# Nanobody substitutions against a 4'-phosphopantetheinyl transferase domain-containing protein

The target was a 4'-phosphopantetheinyl transferase domain-containing protein from Debaryomycetaceae.

Target sequence: MNKYGLVLGIGADILQSTRIARLLTKSPSFVSKFSKRILHPTYEYPKLEKLAQSQQVQYLSGAWCAKEAVFKTLDLPDQKQFEFKSWYRYYDSNGKPYIKNDMYKHSDEEFHLSISHDDSIVMATVLRQKIINV

Starting nanobody, numbered sequentially: QVQLQESGGGLVQPGGSLRLSCAASGFTFRNYDMSWVRQAPGEGREWVSTILWRRVFTYYADSVEGRFTIARDNVKNTLYLLMDSLKSDDTAVYYCARDATDSTTDLYDYWGQGTQVTVSS

Here is the predicted structure of the unmutated complex.
Amino acid sequence: MNKYGLVLGIGADILQSTRIARLLTKSPSFVSKFSKRILHPTYEYPKLEKLAQSQQVQYLSGAWCAKEAVFKTLDLPDQKQFEFKSWYRYYDSNGKPYIKNDMYKHSDEEFHLSISHDDSIVMATVLRQKIINV
Amino acid sequence: QVQLQESGGGLVQPGGSLRLSCAASGFTFRNYDMSWVRQAPGEGREWVSTILWRRVFTYYADSVEGRFTIARDNVKNTLYLLMDSLKSDDTAVYYCARDATDSTTDLYDYWGQGTQVTVSS
């Protein structure tokens, strides 16, 4: 069985992680509410709690960037319903990153993810593909 | 020159409502996170609410959540705080603040002069 992908969209986002670092210093209440809005409650938020603060900045920055990039690939109806916390990053057996939302209604689509960083700059790229089996 | 000017404070009875405004000038308002911070007599400054420039996400201190609403108008360069169900504990000077974007020690780099809110029967 051969698979190939039809590209449906590409999205990118870039962020200075120092912005996230400053948000994390406002108050414990702010940090909790911000993190819970951005992170998937099952697959992402528990991992944040195990990280040191500097690692938390990196983790949240990557999550924000990736999900903004996802948003830019979506059709208008899915953009209107977009919630950051509904999406989560996952990895295949080779360690390649993807991002998905279990409530997303197009089961024949995949979202490929790449995150890069240099110093305080974080960049994410997402490729939205429809997977076709022939 | 960055300027922030608050208005809309006053005397109100418990359970009443007020709308605070903050006129911003001298910077690209839509590119900054903005906050309200209050200071009660004899107390330190207390974070009240923040609105992010991206996605217009809003966050509130536990003491005001469900009663206060932060909003921004990027066309008029104005920040708002809608305060409902006011309590005597809400009596304070309310400051409009621009969130800092640099890696500095301060959370806010510019402040307004403040507007007094007094909640008493």
């Amino acid at each position: 069985m051969n698979k190939y992908g039809l590209v449906l969209g590409i999205g990118a986002d870039i962020l200075q992680s120092t912005r996230i670092a400053r948000l994390l210093t406002k108050s414990p209440s702010f940090v909790s509410k911000f993190s819970k809005r951005i992170l998937h409650p099952t697959y992402e938020y528990p991992k944040l709690e195990k990280l040191a603060q500097s690692q938390q900045v990196q983790y949240l920055s990557g999550a924000w960037c990736a999900k903004e990039a996802v948003f830019k690939t979506l059709d208008l109806p899915d953009q209107k319903q977009f919630e950051f916390k509904s999406w989560y990053r996952y990895y295949d057996s080779n360690g390649k990153p993807y991002i998905k939302n279990d409530m997303y209604k197009h089961s024949d689509e995949e979202f490929h993810l790449s995150i890069s960083h240099d110093d305080s700059i974080v960049m994410a790229t997402v490729l939205r593909q429809k997977i076709i089996n022939v | 020159q960055v300027q922030l000017q608050e208005s809309g404070g006053g005397l109100v009875q418990p359970g009443g409502s007020l709308r605070l405004s903050c006129a911003a000038s001298g910077f690209t308002f839509r590119n900054y996170d903005m906050s309200w911070v209050r200071q009660a007599p004899g107390e330190g400054r207390e974070w009240v609410s923040t609105i992010l420039w991206r996605r217009v996400f809003t966050y509130y201190a536990d003491s005001v959540e469900g009663r206060f609403t932060i909003a921004r108008d990027n066309v008029k360069n104005t920040l708002y705080l809608l305060m409902d169900s006011l309590k005597s504990d809400d009596t304070a000077v309310y400051y409009c603040a621009r969130d800092a974007t640099d890696s500095t020690t301060d959370l806010y780099d510019y402040w307004g002069q403040g507007t007094q809110v007094t909640v008493s029967s």

All structures and outcomes here were predicted by computer, and none was measured experimentally.

## L52→I/F57→Y

Predicted affinity was lower for L52→I/F57→Y than for the starting parent. In CDR2, I52 kept leucine's contacts with target L23 and W64, while Y57 stayed against target R37 and F84 but lost W64. A hydroxyl may suit this largely hydrophobic patch poorly, although neither substitution was tested alone.

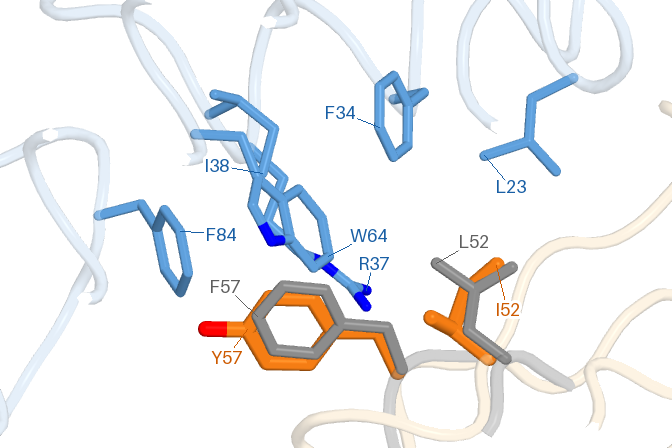
L52→I/F57→Y near target L23, R37, W64 and F84, with old side chains gray, new ones orange and target residues blue. Throughout, dashed lines are the polar contacts of just the one model drawn; the text follows the consensus of the predictions, so the two can differ.

## R54→Y/D106→Y

The R54→Y/D106→Y mutant ranked lower. In CDR2, Y54 reduced arginine's salt bridge with target D13 to a hydrogen bond and lost the bond to the target's I14 backbone. In CDR3, Y106 gave up a backbone hydrogen bond to target R22. Binder S35 and T50 also let go of target K26, so the cost may have been spread over several polar contacts.

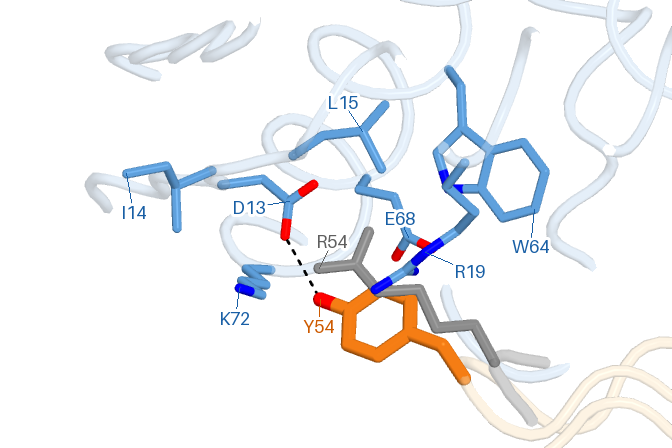
R54→Y with target D13, I14, R19 and W64.

## T58→I

T58→I alone was expected to reduce affinity sharply. The CDR2 threonine had hydrogen-bonded through its backbone to target R37, which isoleucine only grazed. Since isoleucine has the same backbone groups, its bulkier, nonpolar side chain may have shifted the local structure.

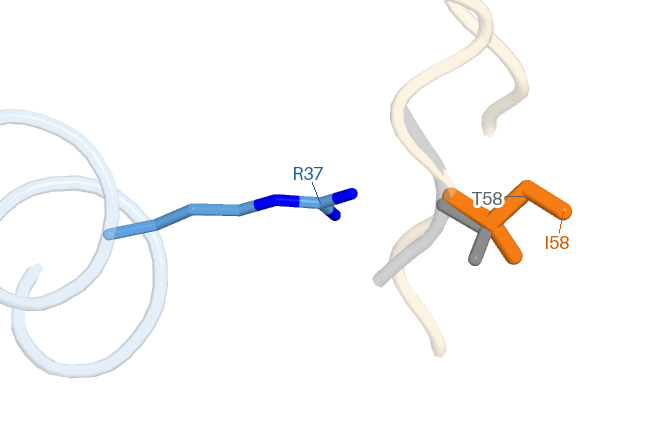
T58→I beside target R37.

## W53→S/L107→E

W53→S/L107→E left predicted affinity about the same, and the parent was retained. In CDR2, S53 replaced tryptophan's packing against target R19 with a hydrogen bond, while CDR3 position 107 stayed at the fringe of the interface. The large ring at 53 appeared dispensable.

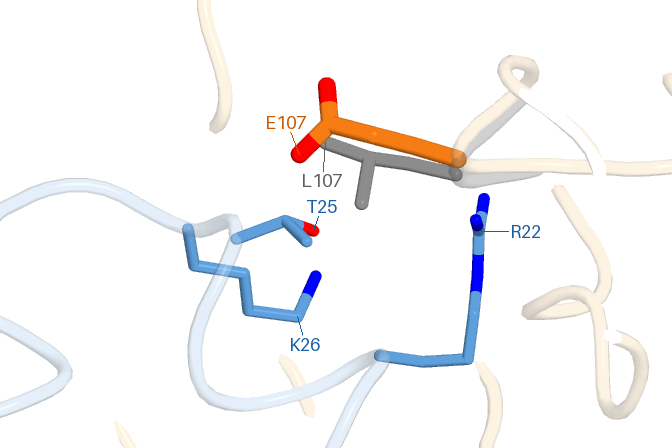
L107→E near target R22, T25 and K26.

## T104→S/Y108→W

The CDR3 pair T104→S/Y108→W ranked lower. S104 kept the backbone hydrogen bond to target R22 but lost the side-chain one, and W108 lost tyrosine's hydrogen bond to target K26. Binder S35 and T50 also lost their bonds to that lysine, and binder D33 its salt bridge with target R19. A thinner polar network plausibly explained the drop.

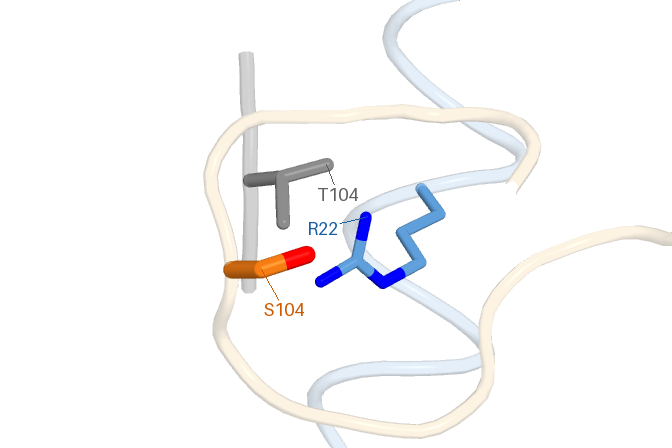
T104→S beside target R22.

## F57→W/D106→E

Predicted affinity was higher with F57→W/D106→E, which became the parent. W57 kept phenylalanine's contacts with target R37, W64 and F84 and also reached F34 and I38. E106 made the same backbone hydrogen bond to target R22 as aspartate had.

The larger indole probably filled the hydrophobic patch better, though the pair was never separated. Contacts also shifted elsewhere: binder T101 engaged target T18 and R19, while binder T58 lost its bond to target R37, suggesting that bond was not essential in itself.

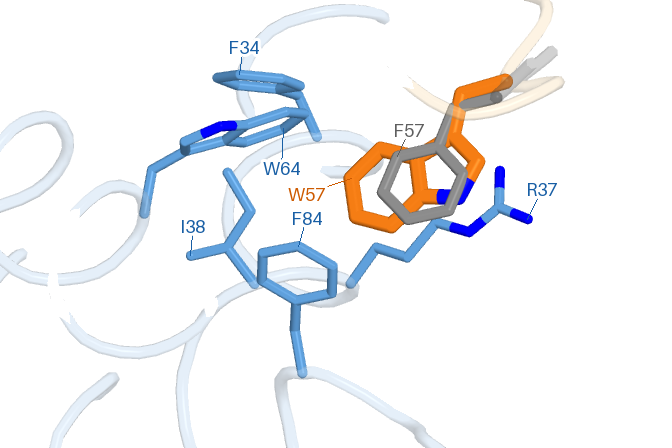
F57→W among target F34, R37, I38, W64 and F84.

## T101→S

T101→S ranked level with the new parent and was not kept. This CDR3 position lost its backbone hydrogen bond to target T18 and its packing against target R19, and binder D102 lost a salt bridge with target R22. The contacts did not explain why this cost so little.

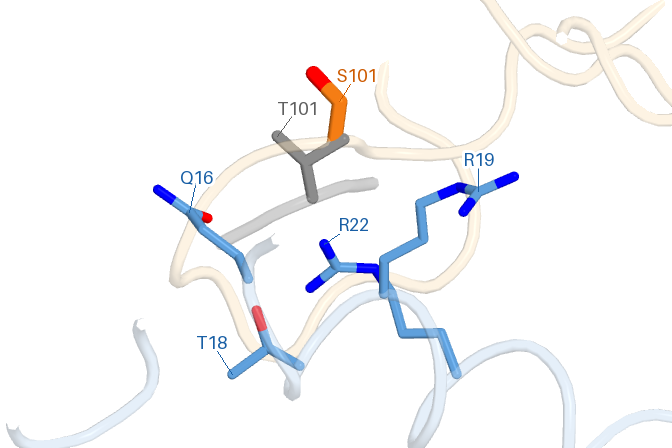
T101→S with target Q16, T18, R19 and R22.

## R54→L/D102→N

R54→L/D102→N gave much lower predicted affinity. L54 still lay against target W64 but could not reproduce arginine's salt bridges with target D13 and E68 or its bond to the I14 backbone. N102 lost both a salt bridge and a backbone hydrogen bond to target R22. Each substitution removed a charge complementary to the target, so either could have been responsible.

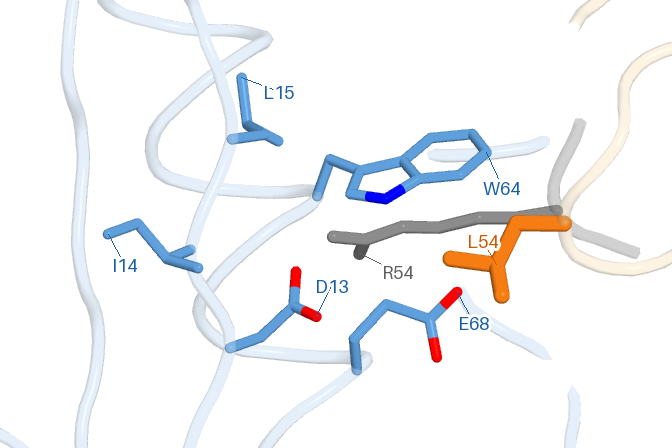
R54→L near target D13, I14, W64 and E68.

## W53→G

W53→G was expected to enhance affinity and was carried forward. Glycine gave up nearly all of tryptophan's contact with target R19, but binder D33 regained its salt bridge to that arginine, and binder A100 gained a backbone hydrogen bond to target R22. Removing the ring may have let the loops settle better. Serine had brought no gain here, though in another parent and with a second substitution.

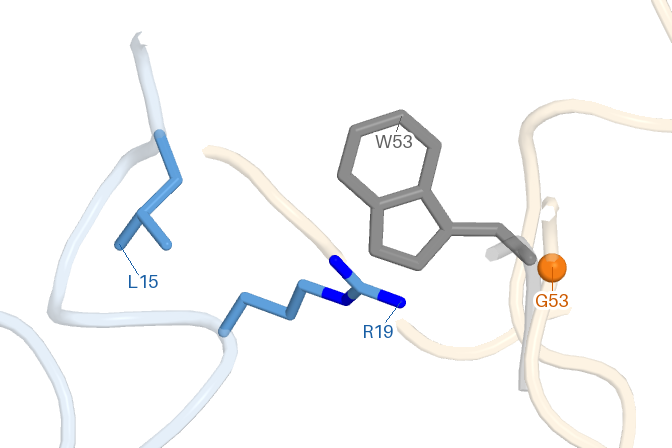
W53→G beside target L15 and R19.

## V56→G/L107→S

The V56→G/L107→S mutant ranked higher and became the parent. CDR2 position 56 had no stable target contact before or after, and S107 lost most of leucine's contact with target R22. The benefit was therefore probably indirect: binder T101 gained packing and a backbone-to-backbone hydrogen bond with target R19, and binder T50 came to rest against target K26.

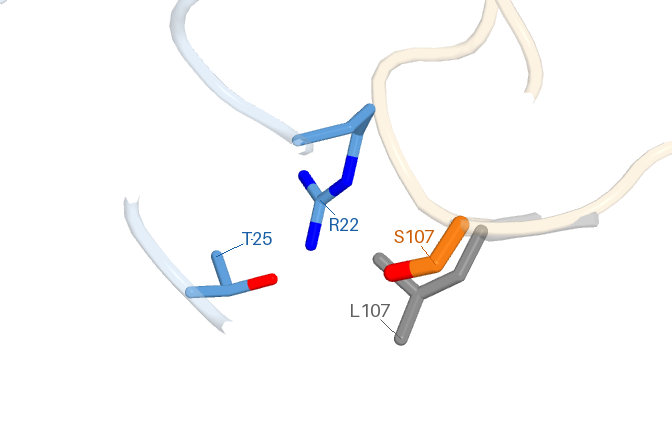
L107→S near target R22 and T25.

## D33→Y/Y59→P

D33→Y/Y59→P ranked far lower. In the parent, D33 in CDR1 formed a salt bridge with target R19, and Y59 in CDR2 covered target F30, K33 and F34. The mutant could not be placed reliably on the target, so blaming the missing charge or the missing ring remained conjecture.

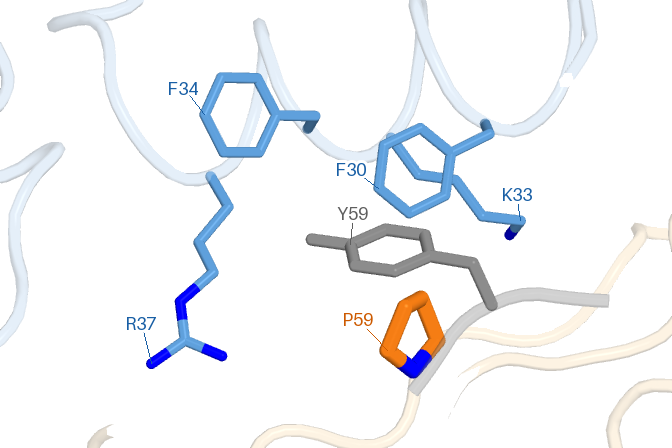
Y59→P with target F30, K33, F34 and R37.

## T101→D/T104→P

Predicted affinity hardly moved with T101→D/T104→P, and the parent stayed. D101 lost a hydrogen bond to target Q16 but kept the backbone bonds to target T18 and R19, while P104 kept the one to target R22. This stretch of CDR3 seemed to rely little on its side chains.

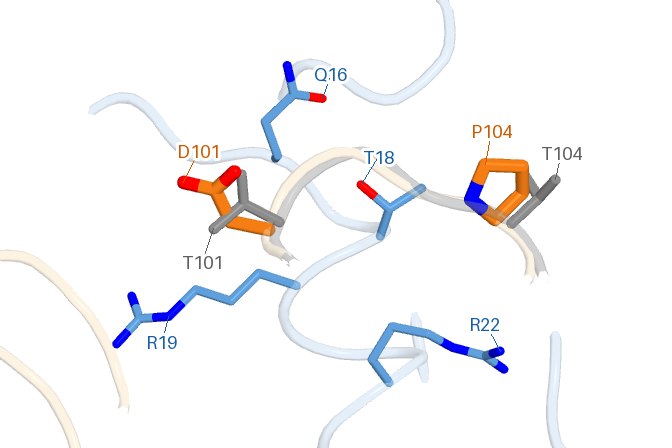
T101→D/T104→P alongside target Q16, T18, R19 and R22.

## D99→N

D99→N made no appreciable difference to the ranking and was not adopted. The CDR3 aspartate's salt bridge with target K26 gave way to glancing contact with target L23 and K26. That charge pair apparently contributed little, as can happen when desolvation offsets the attraction.

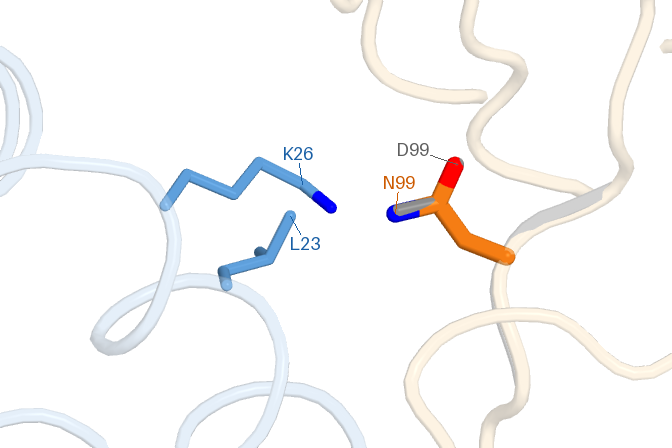
D99→N near target L23 and K26.

## T104→P

On its own, T104→P also ranked about level with the parent, which was retained. The backbone hydrogen bond to target R22 survived, consistent with proline lacking an amide hydrogen but still offering a carbonyl to arginine.

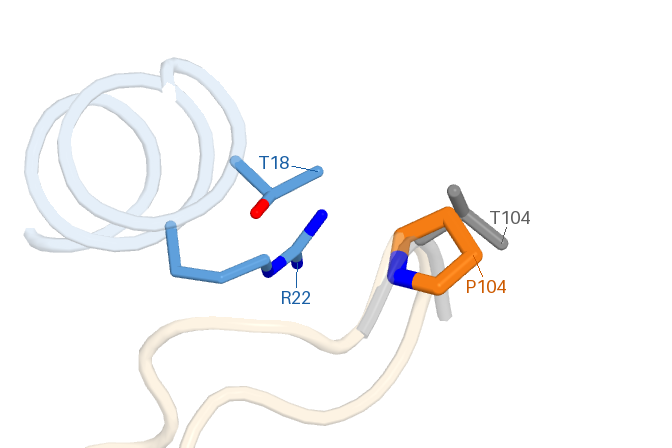
T104→P beside target R22.

## Y59→P/A100→T

Y59→P/A100→T was expected to reduce affinity greatly. P59 touched target F30 but no longer K33 or F34. In CDR3, T100 leaned against target R22, while neighboring T101 lost its backbone bonds to target T18 and R19. Both mutants containing P59 fared badly, pointing to lost aromatic packing or a distorted backbone, although the proline was never tested alone.

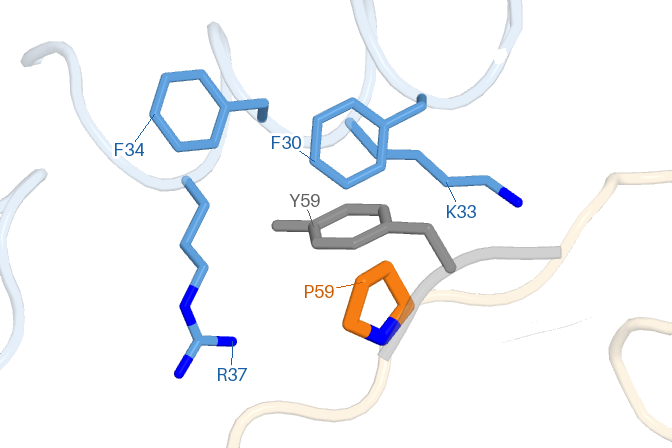
Y59→P near target F30, K33, F34 and R37.

## G53→W/W57→Y

Predicted affinity was far lower for G53→W/W57→Y. The restored W53 contacted target L15 and R19, and Y57 traded target I38 for W64 while keeping R37 and F84. Both substitutions may have hurt, since glycine had already outranked tryptophan at 53 and Y57 had appeared in an earlier lower-ranking mutant.

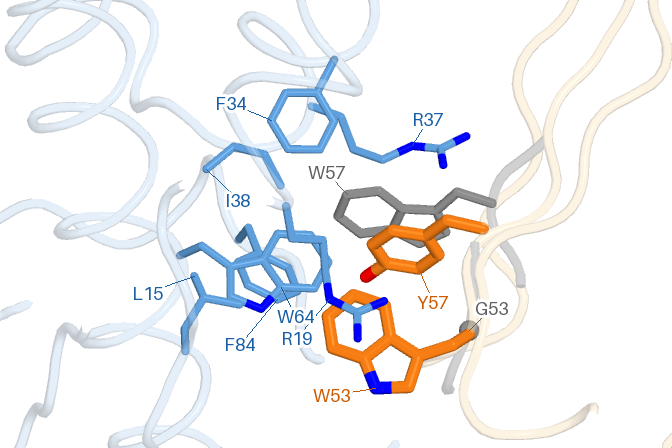
G53→W/W57→Y with target L15, R19, R37, I38, W64 and F84.

## Y108→E

The single substitution Y108→E ranked lower. Tyrosine had hydrogen-bonded to target K26, whereas glutamate found no lasting target contact despite its complementary charge. Binder T101 also lost its backbone bonds to target T18 and R19, suggesting that the tyrosine helped position CDR3 as well as reaching the lysine.

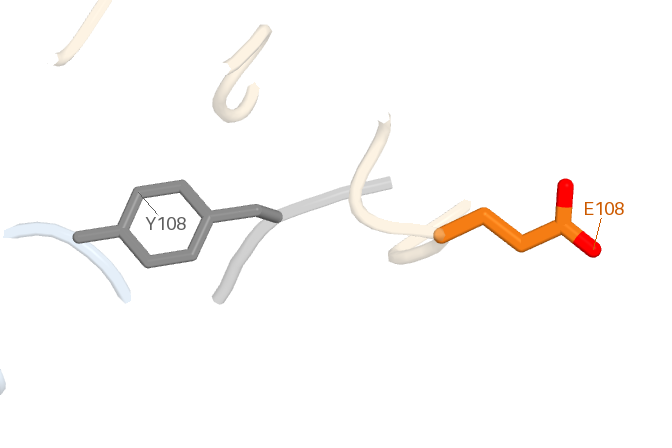
Y108→E with the parent overlaid on the mutant's pose and no target residue near enough to draw.

## S35→G/R55→L

S35→G/R55→L lowered predicted affinity. In CDR1, G35 lost only a marginal contact with target K26. In CDR2, L55 lay against target W64 and F84 but forfeited arginine's salt bridge with target E68. The lost charge was the likelier cause, though it was not isolated.

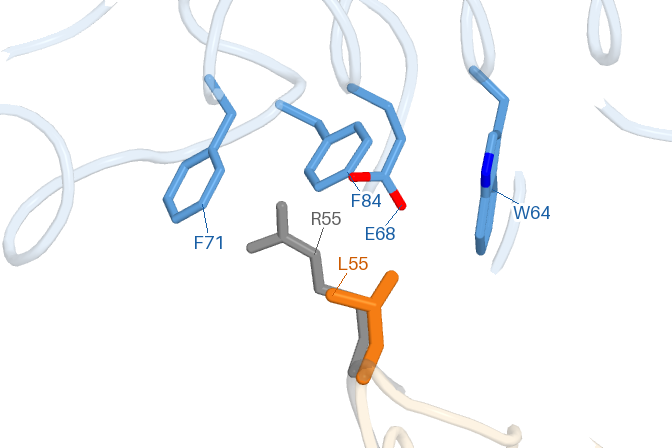
R55→L among target W64, E68, F71 and F84.

## The resulting design and what the target favored

The best design carried W53→G/V56→G/F57→W/D106→E/L107→S. It ranked far higher than the start, and its interface was predicted with confidence.

Final sequence: QVQLQESGGGLVQPGGSLRLSCAASGFTFRNYDMSWVRQAPGEGREWVSTILGRRGWTYYADSVEGRFTIARDNVKNTLYLLMDSLKSDDTAVYYCARDATDSTTESYDYWGQGTQVTVSS

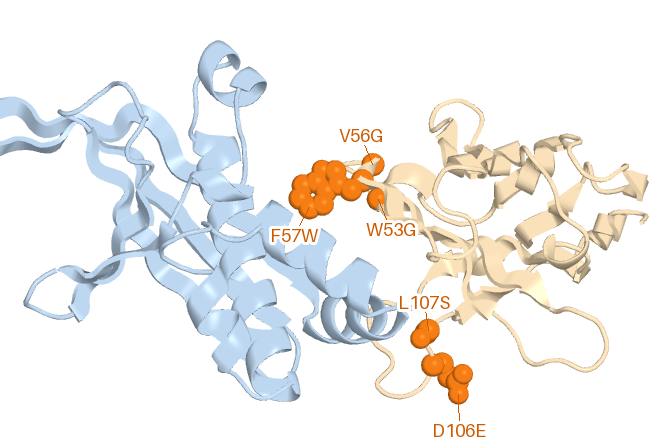
The final complex, with the target pale blue, the binder pale orange and side chains that differ from the start as orange spheres.

The predictions favored a hydrophobic core built on CDR2: L52 against target L23 and W64, tryptophan at 57 against target R37, I38 and F84, and tyrosine at 59 across target F30, K33 and F34. Framework W47 added packing around target F30. Around this core, binder R55, D33 and E65 paired with target E68, R19 and K33, respectively. Keeping binder R54 also appeared preferable, although its salt bridges were not a steady feature of the final model.

In CDR3, the predictions favored tyrosine at 108 reaching target K26, while tolerating the substitutions tried alone at 99, 101 and 104. They preferred glycine to tryptophan at binder position 53, and small residues at 56 and 107 as a pair. The clearest substitutions to avoid were T58→I and Y108→E. Paired substitutions also argued against proline at 59, tyrosine at 57 and removing the positive charge at 54 or 55.